The starting design is a 91-residue minibinder that lays its first helix across the target, the twitching motility protein PilT from Campylobacterales, or possibly one domain of it.

Target sequence: MKFKTALMGLLFGFSSLYAKSYYVEAGEMFNVEPQLLWAIAKTESNFDIKALNKNKNGTYDIGIMQINSIHLPELKEKYNIEQEDLYNPRVNIHIGAMILKRCLNKHEGNLVNGVTCYNGRIKDNPYGKKVLEELSLALETYNAKENSSVAQRSN

Starting binder: MSEEEYKEIISQLKLFDYLLEEFIKETEGIKEPSEEDKEILKDRKRLVNILSQEIKSIKELPDVSEEDRKELERYFERIEKKVERLKERLN

Along that helix, the binder's Leu15, Tyr18 and Leu19 cover a largely hydrophobic patch that includes the target's Met29, Phe30, Tyr79, Val91, His94, Ile95 and Met98. Beside it, binder Ser11 and Lys14 hold target Asp85, while binder Gln12, Phe16 and Glu54 gather around target Arg90.

Every structure and binding effect here is a model prediction, and experiments might show something different. Each variant is built on, and compared with, the best design so far, which we call the baseline.

## Position 88

We begin with p.Glu88Lys, which scores above the starting design and becomes the baseline. This residue on the binder's third helix has no steady contact with the target before or after the charge reversal, so the contacts don't explain the gain.

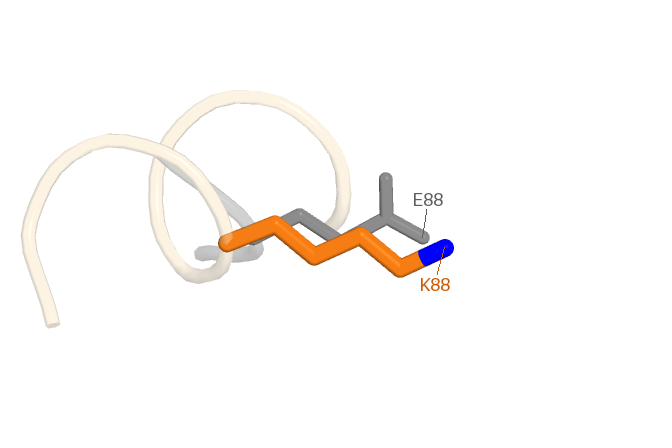
The p.Glu88Lys site has no target residue near enough to draw; close-ups show old side chains in gray, new ones in orange and target residues in blue. Dashes in these pictures mark polar contacts in a single prediction; some don't hold up in repeat predictions, and the text doesn't count them.

## Positions 12 and 47

Pairing p.Gln12Tyr with p.Leu47Ile makes predicted binding far weaker. Binder Tyr12 still leans on target Arg90 but lacks glutamine's hydrogen bond to it. Ile47, on the second helix, keeps leucine's contact with target Met29. The binder shifts, and its Phe23 leaves Met29. We cannot separate the two changes here.

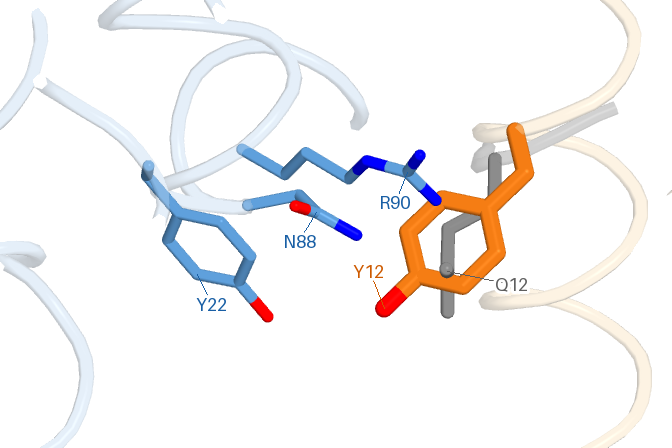
Here is p.Gln12Tyr with target Tyr22, Asn88 and Arg90.

## Positions 8 and 11

The variant with p.Glu8Trp and p.Ser11Thr ranks worse. Tryptophan only grazes target Asn88, as glutamate did, and threonine preserves serine's hydrogen bond to target Asp85. The added bulk brings no new partners, and in the shifted pose binder Gln12 stops resting against target Arg90.

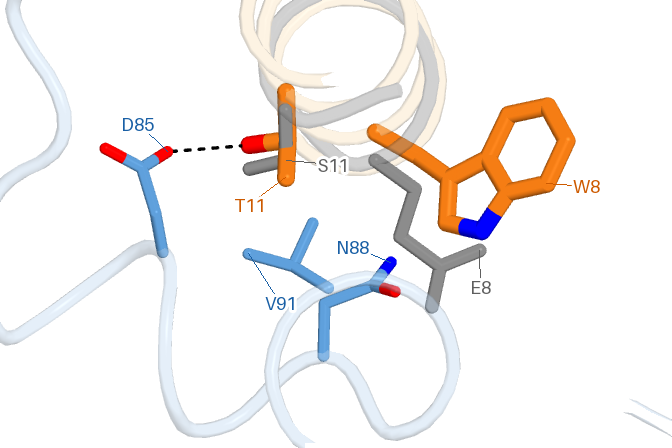
Both p.Ser11Thr and p.Glu8Trp appear with target Asp85, Asn88 and Val91.

## Positions 11 and 18

With p.Ser11Lys and p.Tyr18Met, the modelled interaction gets far stronger, and both changes carry forward. Lysine gives up the hydrogen bond to target Asp85 and lies along Glu84, Asp85 and Asn88. Methionine keeps target Tyr79 and Ile95, leaves Phe30, and reaches Ile81 and Met98. As the pose adjusts, binder Glu22 takes up the Phe30 contact. A flexible hydrophobic chain may fit this patch better than a rigid ring, though neither change is isolated.

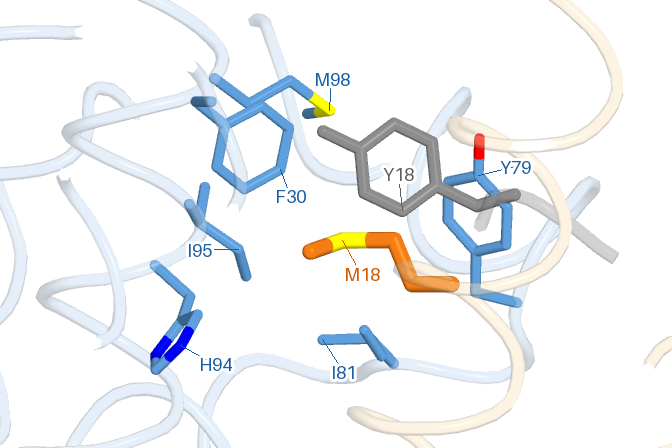
The p.Tyr18Met change sits among target Phe30, Tyr79, Ile81, His94, Ile95 and Met98.

## Position 12

On its own, p.Gln12Tyr scores far below the baseline. Glutamine had a hydrogen bond to target Arg90, whereas the variant has no reliable placement, so its contacts can't be read. In this background, with binder Lys11 next door, tyrosine is poorly tolerated.

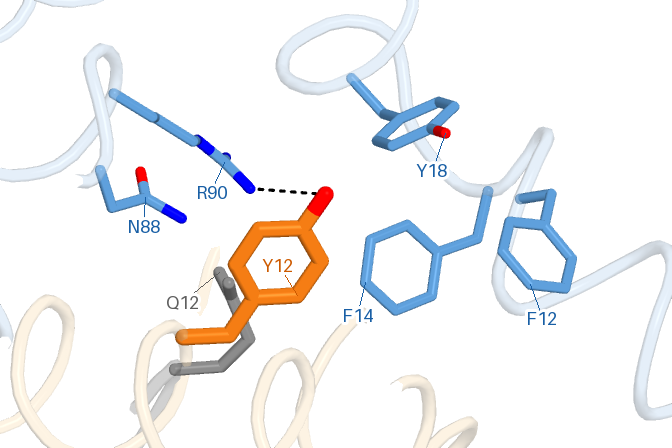
This view shows p.Gln12Tyr with target residues including Phe12, Asn88 and Arg90.

## Positions 5 and 16

Next come p.Glu5Thr and p.Phe16Tyr, which leave predicted binding about the same, so the baseline stays. Threonine brushes target Leu11, where glutamate had no steady partner. Tyrosine keeps the ring against target Arg90 and adds a hydrogen bond, while binder Lys11 slips off target Glu84. An extra hydrogen bond doesn't guarantee a net gain.

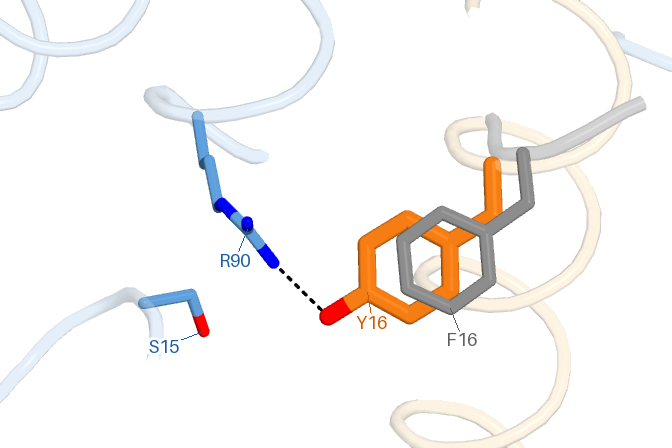
Target Ser15 and Arg90 are drawn beside p.Phe16Tyr.

## Positions 14 and 25

Combining p.Lys14Asp and p.Lys25Leu ranks far worse, with no dependable pose. Binder Lys14 had formed a salt bridge with target Asp85 and a hydrogen bond to the Asn80 backbone; binder Lys25 had sat near the like charge of target Lys78. Putting an acid opposite Asp85 is the likelier culprit, but that is an inference.

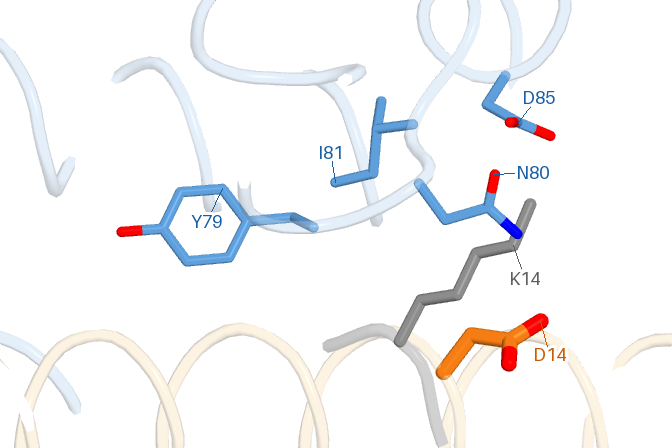
We see p.Lys14Asp with target Tyr79, Asn80, Ile81 and Asp85.

## Positions 14 and 54

Predicted binding is far weaker with p.Lys14Arg and p.Glu54Asp. Arginine retains the salt bridge to target Asp85 but loses the Asn80 backbone bond and the packing along Asn80, Ile81 and Asp85. Aspartate, like glutamate, pairs with target Arg90. The pose moves, taking binder Glu22 off target Phe30 and Met98. Position 14 seems to need lysine's shape as well as its charge.

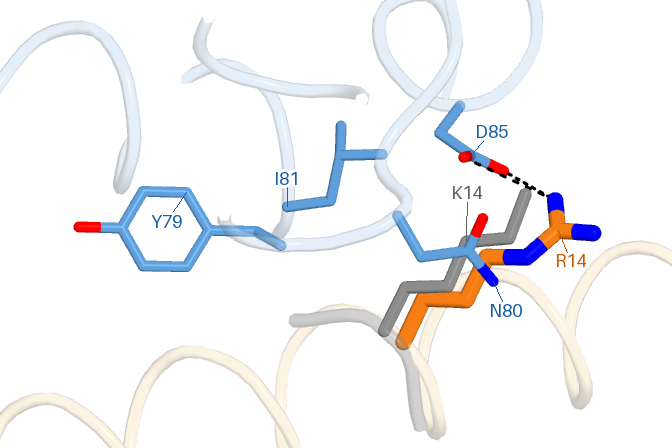
Target Tyr79, Asn80, Ile81 and Asp85 surround p.Lys14Arg.

## Positions 19 and 22

The pair p.Leu19Phe and p.Glu22Asp scores far below the baseline and cannot be placed with confidence. Leucine had nestled against target Met29, Phe30 and His94, while glutamate touched Phe30 and Met98 and hydrogen-bonded to Tyr79. The ring may be too large, the aspartate too short, or both.

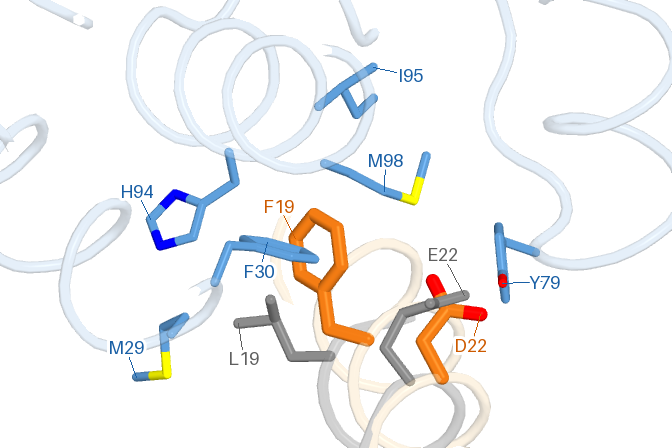
Laid onto the earlier pose, p.Leu19Phe and p.Glu22Asp appear with target Met29, Phe30, Tyr79, His94, Ile95 and Met98.

## Positions 11 and 44

With p.Lys11Ser and p.Arg44Lys, predicted binding is stronger, and this becomes the baseline. Serine trades lysine's broad packing for its original hydrogen bond to target Asp85. Lys44, on the second helix, bonds to the target's Met29 backbone just as arginine did. Since Lys11 is dispensable, Met18 looks the likelier source of the earlier gain.

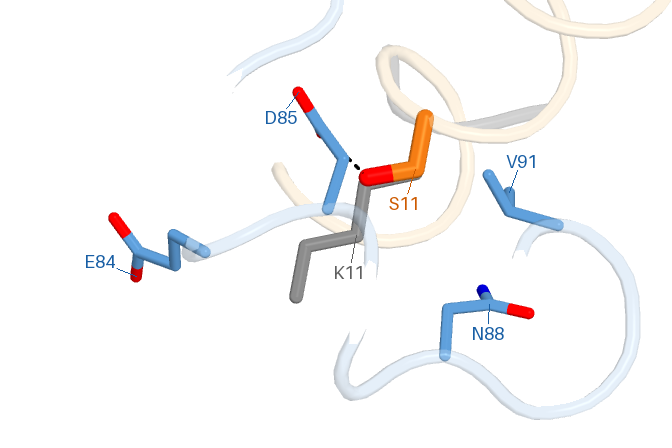
The p.Lys11Ser change is shown with target Glu84, Asp85, Asn88 and Val91.

## Positions 12 and 21

Now p.Gln12Tyr comes with p.Glu21Asp; the variant ranks better, and both are kept. Tyrosine again replaces the hydrogen bond to target Arg90 with packing. The shorter aspartate stays against target Tyr79 and adds a hydrogen bond to it. Binder Asp17 also meets Tyr79, and binder Glu22 gains a salt bridge with target Arg102.

Why does tyrosine fare differently now? Asp21 may outweigh its cost, or the restored Ser11 may accommodate it. We can't credit tyrosine itself.

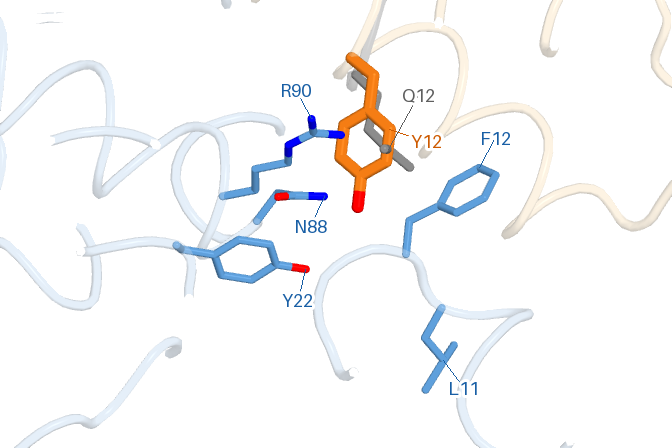
Here p.Gln12Tyr is drawn with target Leu11, Phe12, Tyr22, Asn88 and Arg90.

## Positions 12 and 18

Under p.Tyr12His and p.Met18Phe, the modelled interaction gets far weaker. Histidine still rests on target Arg90, and phenylalanine keeps methionine's partners while adding target Phe30. But the binder moves: its Asp17 leaves target Tyr79, and its Asp21 loses the hydrogen bond there. The ring may be prying these neighbours away.

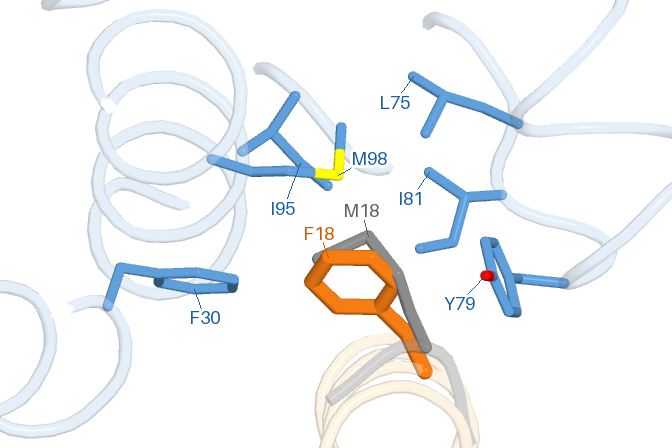
Target Phe30, Leu75, Tyr79, Ile81, Ile95 and Met98 frame p.Met18Phe.

## Positions 47 and 54

Together, p.Leu47Ile and p.Glu54Ile rank far worse. Ile47 holds target Met29 but lets go of Glu28. Ile54 touches target Phe14 and escapes the like charge of Glu25, yet forfeits the Arg90 salt bridge. Binder Phe16 and Leu51 also lose their contacts with target Arg90 and Met29, respectively. Either the missing charge or the altered branching could contribute.

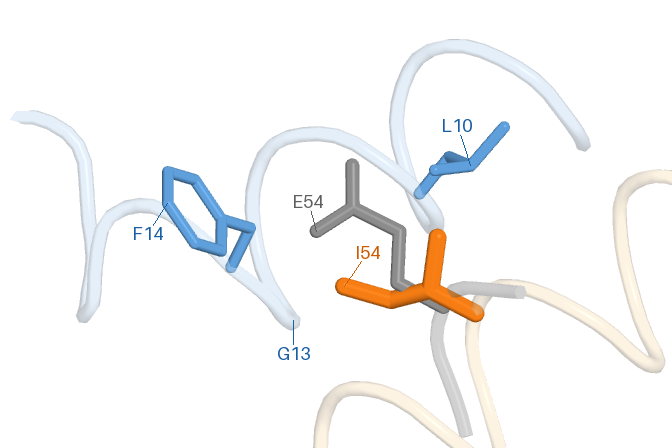
With the old binder laid onto the new pose, p.Glu54Ile appears beside target Leu10, Gly13 and Phe14.

## Positions 12 and 16

Introducing p.Tyr12Glu and p.Phe16Lys gives a variant that scores below the baseline. Both rings had lain against target Arg90. Glutamate now makes a salt bridge with it, while lysine brings a positive charge close. Lost packing and repulsion plausibly outweigh the new attraction.

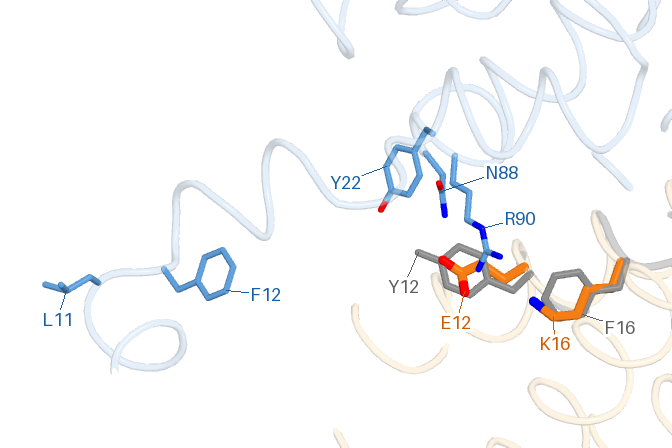
Both p.Tyr12Glu and p.Phe16Lys are shown with target residues including Tyr22, Asn88 and Arg90.

## Positions 14 and 47

For p.Lys14Asn with p.Leu47Trp, predicted binding is weaker. Asparagine bonds to the target's Tyr79 and Asn80 backbone, but being short and neutral, it loses the Asp85 salt bridge. Tryptophan adds target Glu25 to leucine's partners. The pose shifts, breaking binder Tyr75's hydrogen bond to target Asn80. Backbone bonds may be a poor substitute for the charge pair.

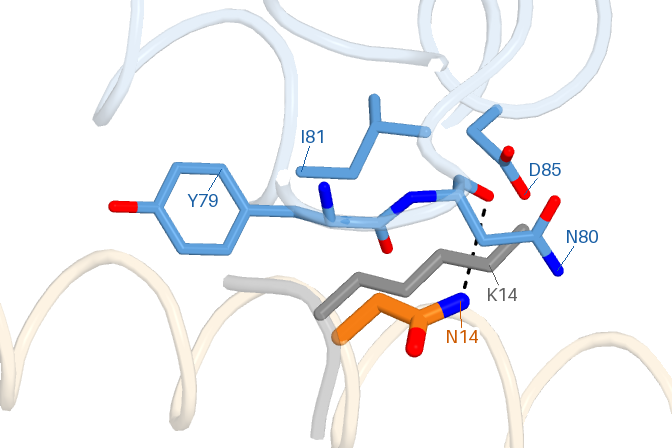
This is p.Lys14Asn beside target Tyr79, Asn80, Ile81 and Asp85.

## Positions 12 and 18 again

The combination of p.Tyr12Phe and p.Met18Phe scores far below the baseline. Binder Phe12 stays on target Arg90, and binder Phe18 again adds target Phe30. Once more the pose moves, costing the Asp17 contact and Asp21 hydrogen bond with target Tyr79. That repetition points toward the ring at 18, although binder Tyr12 is replaced both times.

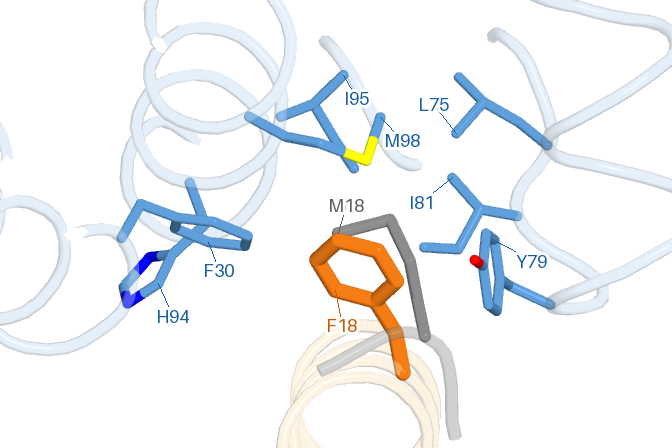
Around p.Met18Phe are target Phe30, Leu75, Tyr79, Ile81, His94, Ile95 and Met98.

## Positions 12 and 23

The modelled interaction gets weaker with p.Tyr12Thr and p.Phe23Pro. Rings that pressed against target Arg90 and Met29 give way to small residues that hardly reach them. Binder Glu22 also loses target Met98 and the Arg102 salt bridge, perhaps because the adjacent proline disturbs the helix.

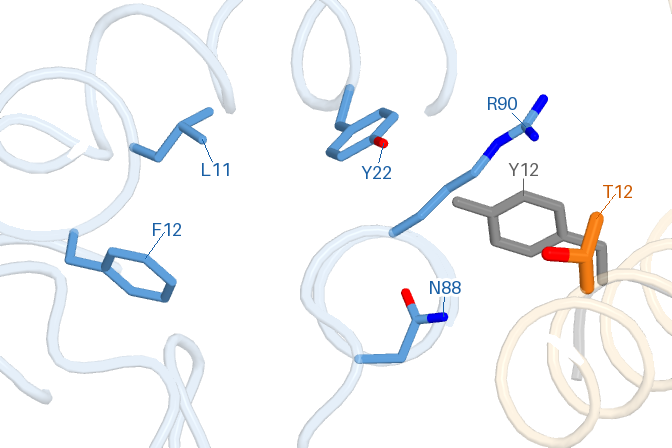
The p.Tyr12Thr change appears with target Leu11, Phe12, Tyr22, Asn88 and Arg90.

## Positions 11 and 25

With p.Ser11Ile and p.Lys25Phe, the variant ranks far worse. Isoleucine touches target Val91 but cannot make serine's hydrogen bond to Asp85. Phenylalanine removes a like charge near target Arg102 without finding a steady partner. The pose shifts, and binder Lys14 stops packing against Asp85. A greasy, branched residue may be unsuited to this polar edge.

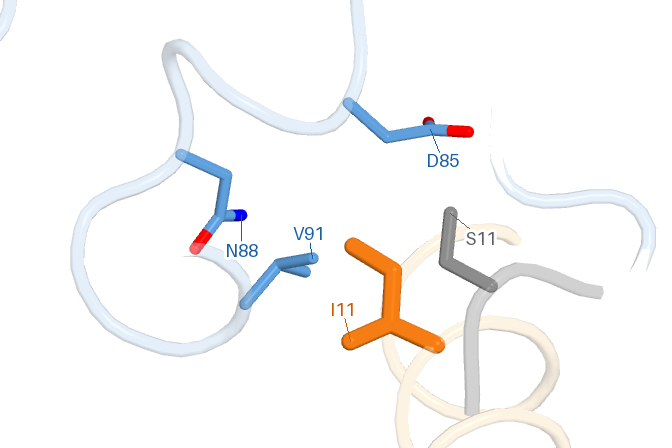
Target Asp85, Asn88 and Val91 accompany p.Ser11Ile.

## What the predictions favor

The best design overall carries p.Gln12Tyr, p.Tyr18Met, p.Glu21Asp, p.Arg44Lys and p.Glu88Lys. It ranks far better than the start, with a confidently predicted interface.

Final binder: MSEEEYKEIISYLKLFDMLLDEFIKETEGIKEPSEEDKEILKDKKRLVNILSQEIKSIKELPDVSEEDRKELERYFERIEKKVERLKKRLN

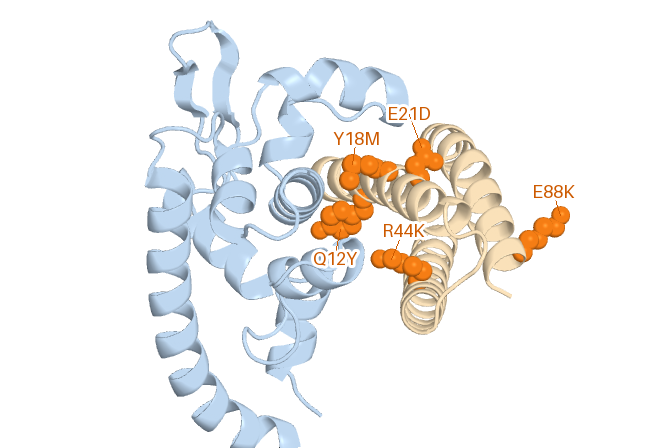
The whole final complex shows the target in pale blue, the binder in pale orange and side chains that differ from the start as orange spheres.

Most changes come in pairs, so individual preferences remain inferences. The predictions favor a helix with flexible, aliphatic side chains on the target's hydrophobic patch: methionine at binder position 18, flanked by leucines at 15 and 19. Binder Phe23, Leu47 and Leu51 cover target Met29.

Around that core, they favor polar residues of the right length. Binder Ser11 and Lys14 hold target Asp85, with the lysine also reaching the Asn80 backbone. Binder Asp21 bonds to target Tyr79, and binder Glu22 pairs with target Arg102. Target Arg90 takes an acid at binder position 54 and rings at 16 and 12, though tyrosine at 12 depends on its background.

They argue against replacing binder Lys14, even with arginine, and against phenylalanine at 18 or 19, isoleucine at 11 or 47, proline at 23, and a new positive charge facing target Arg90.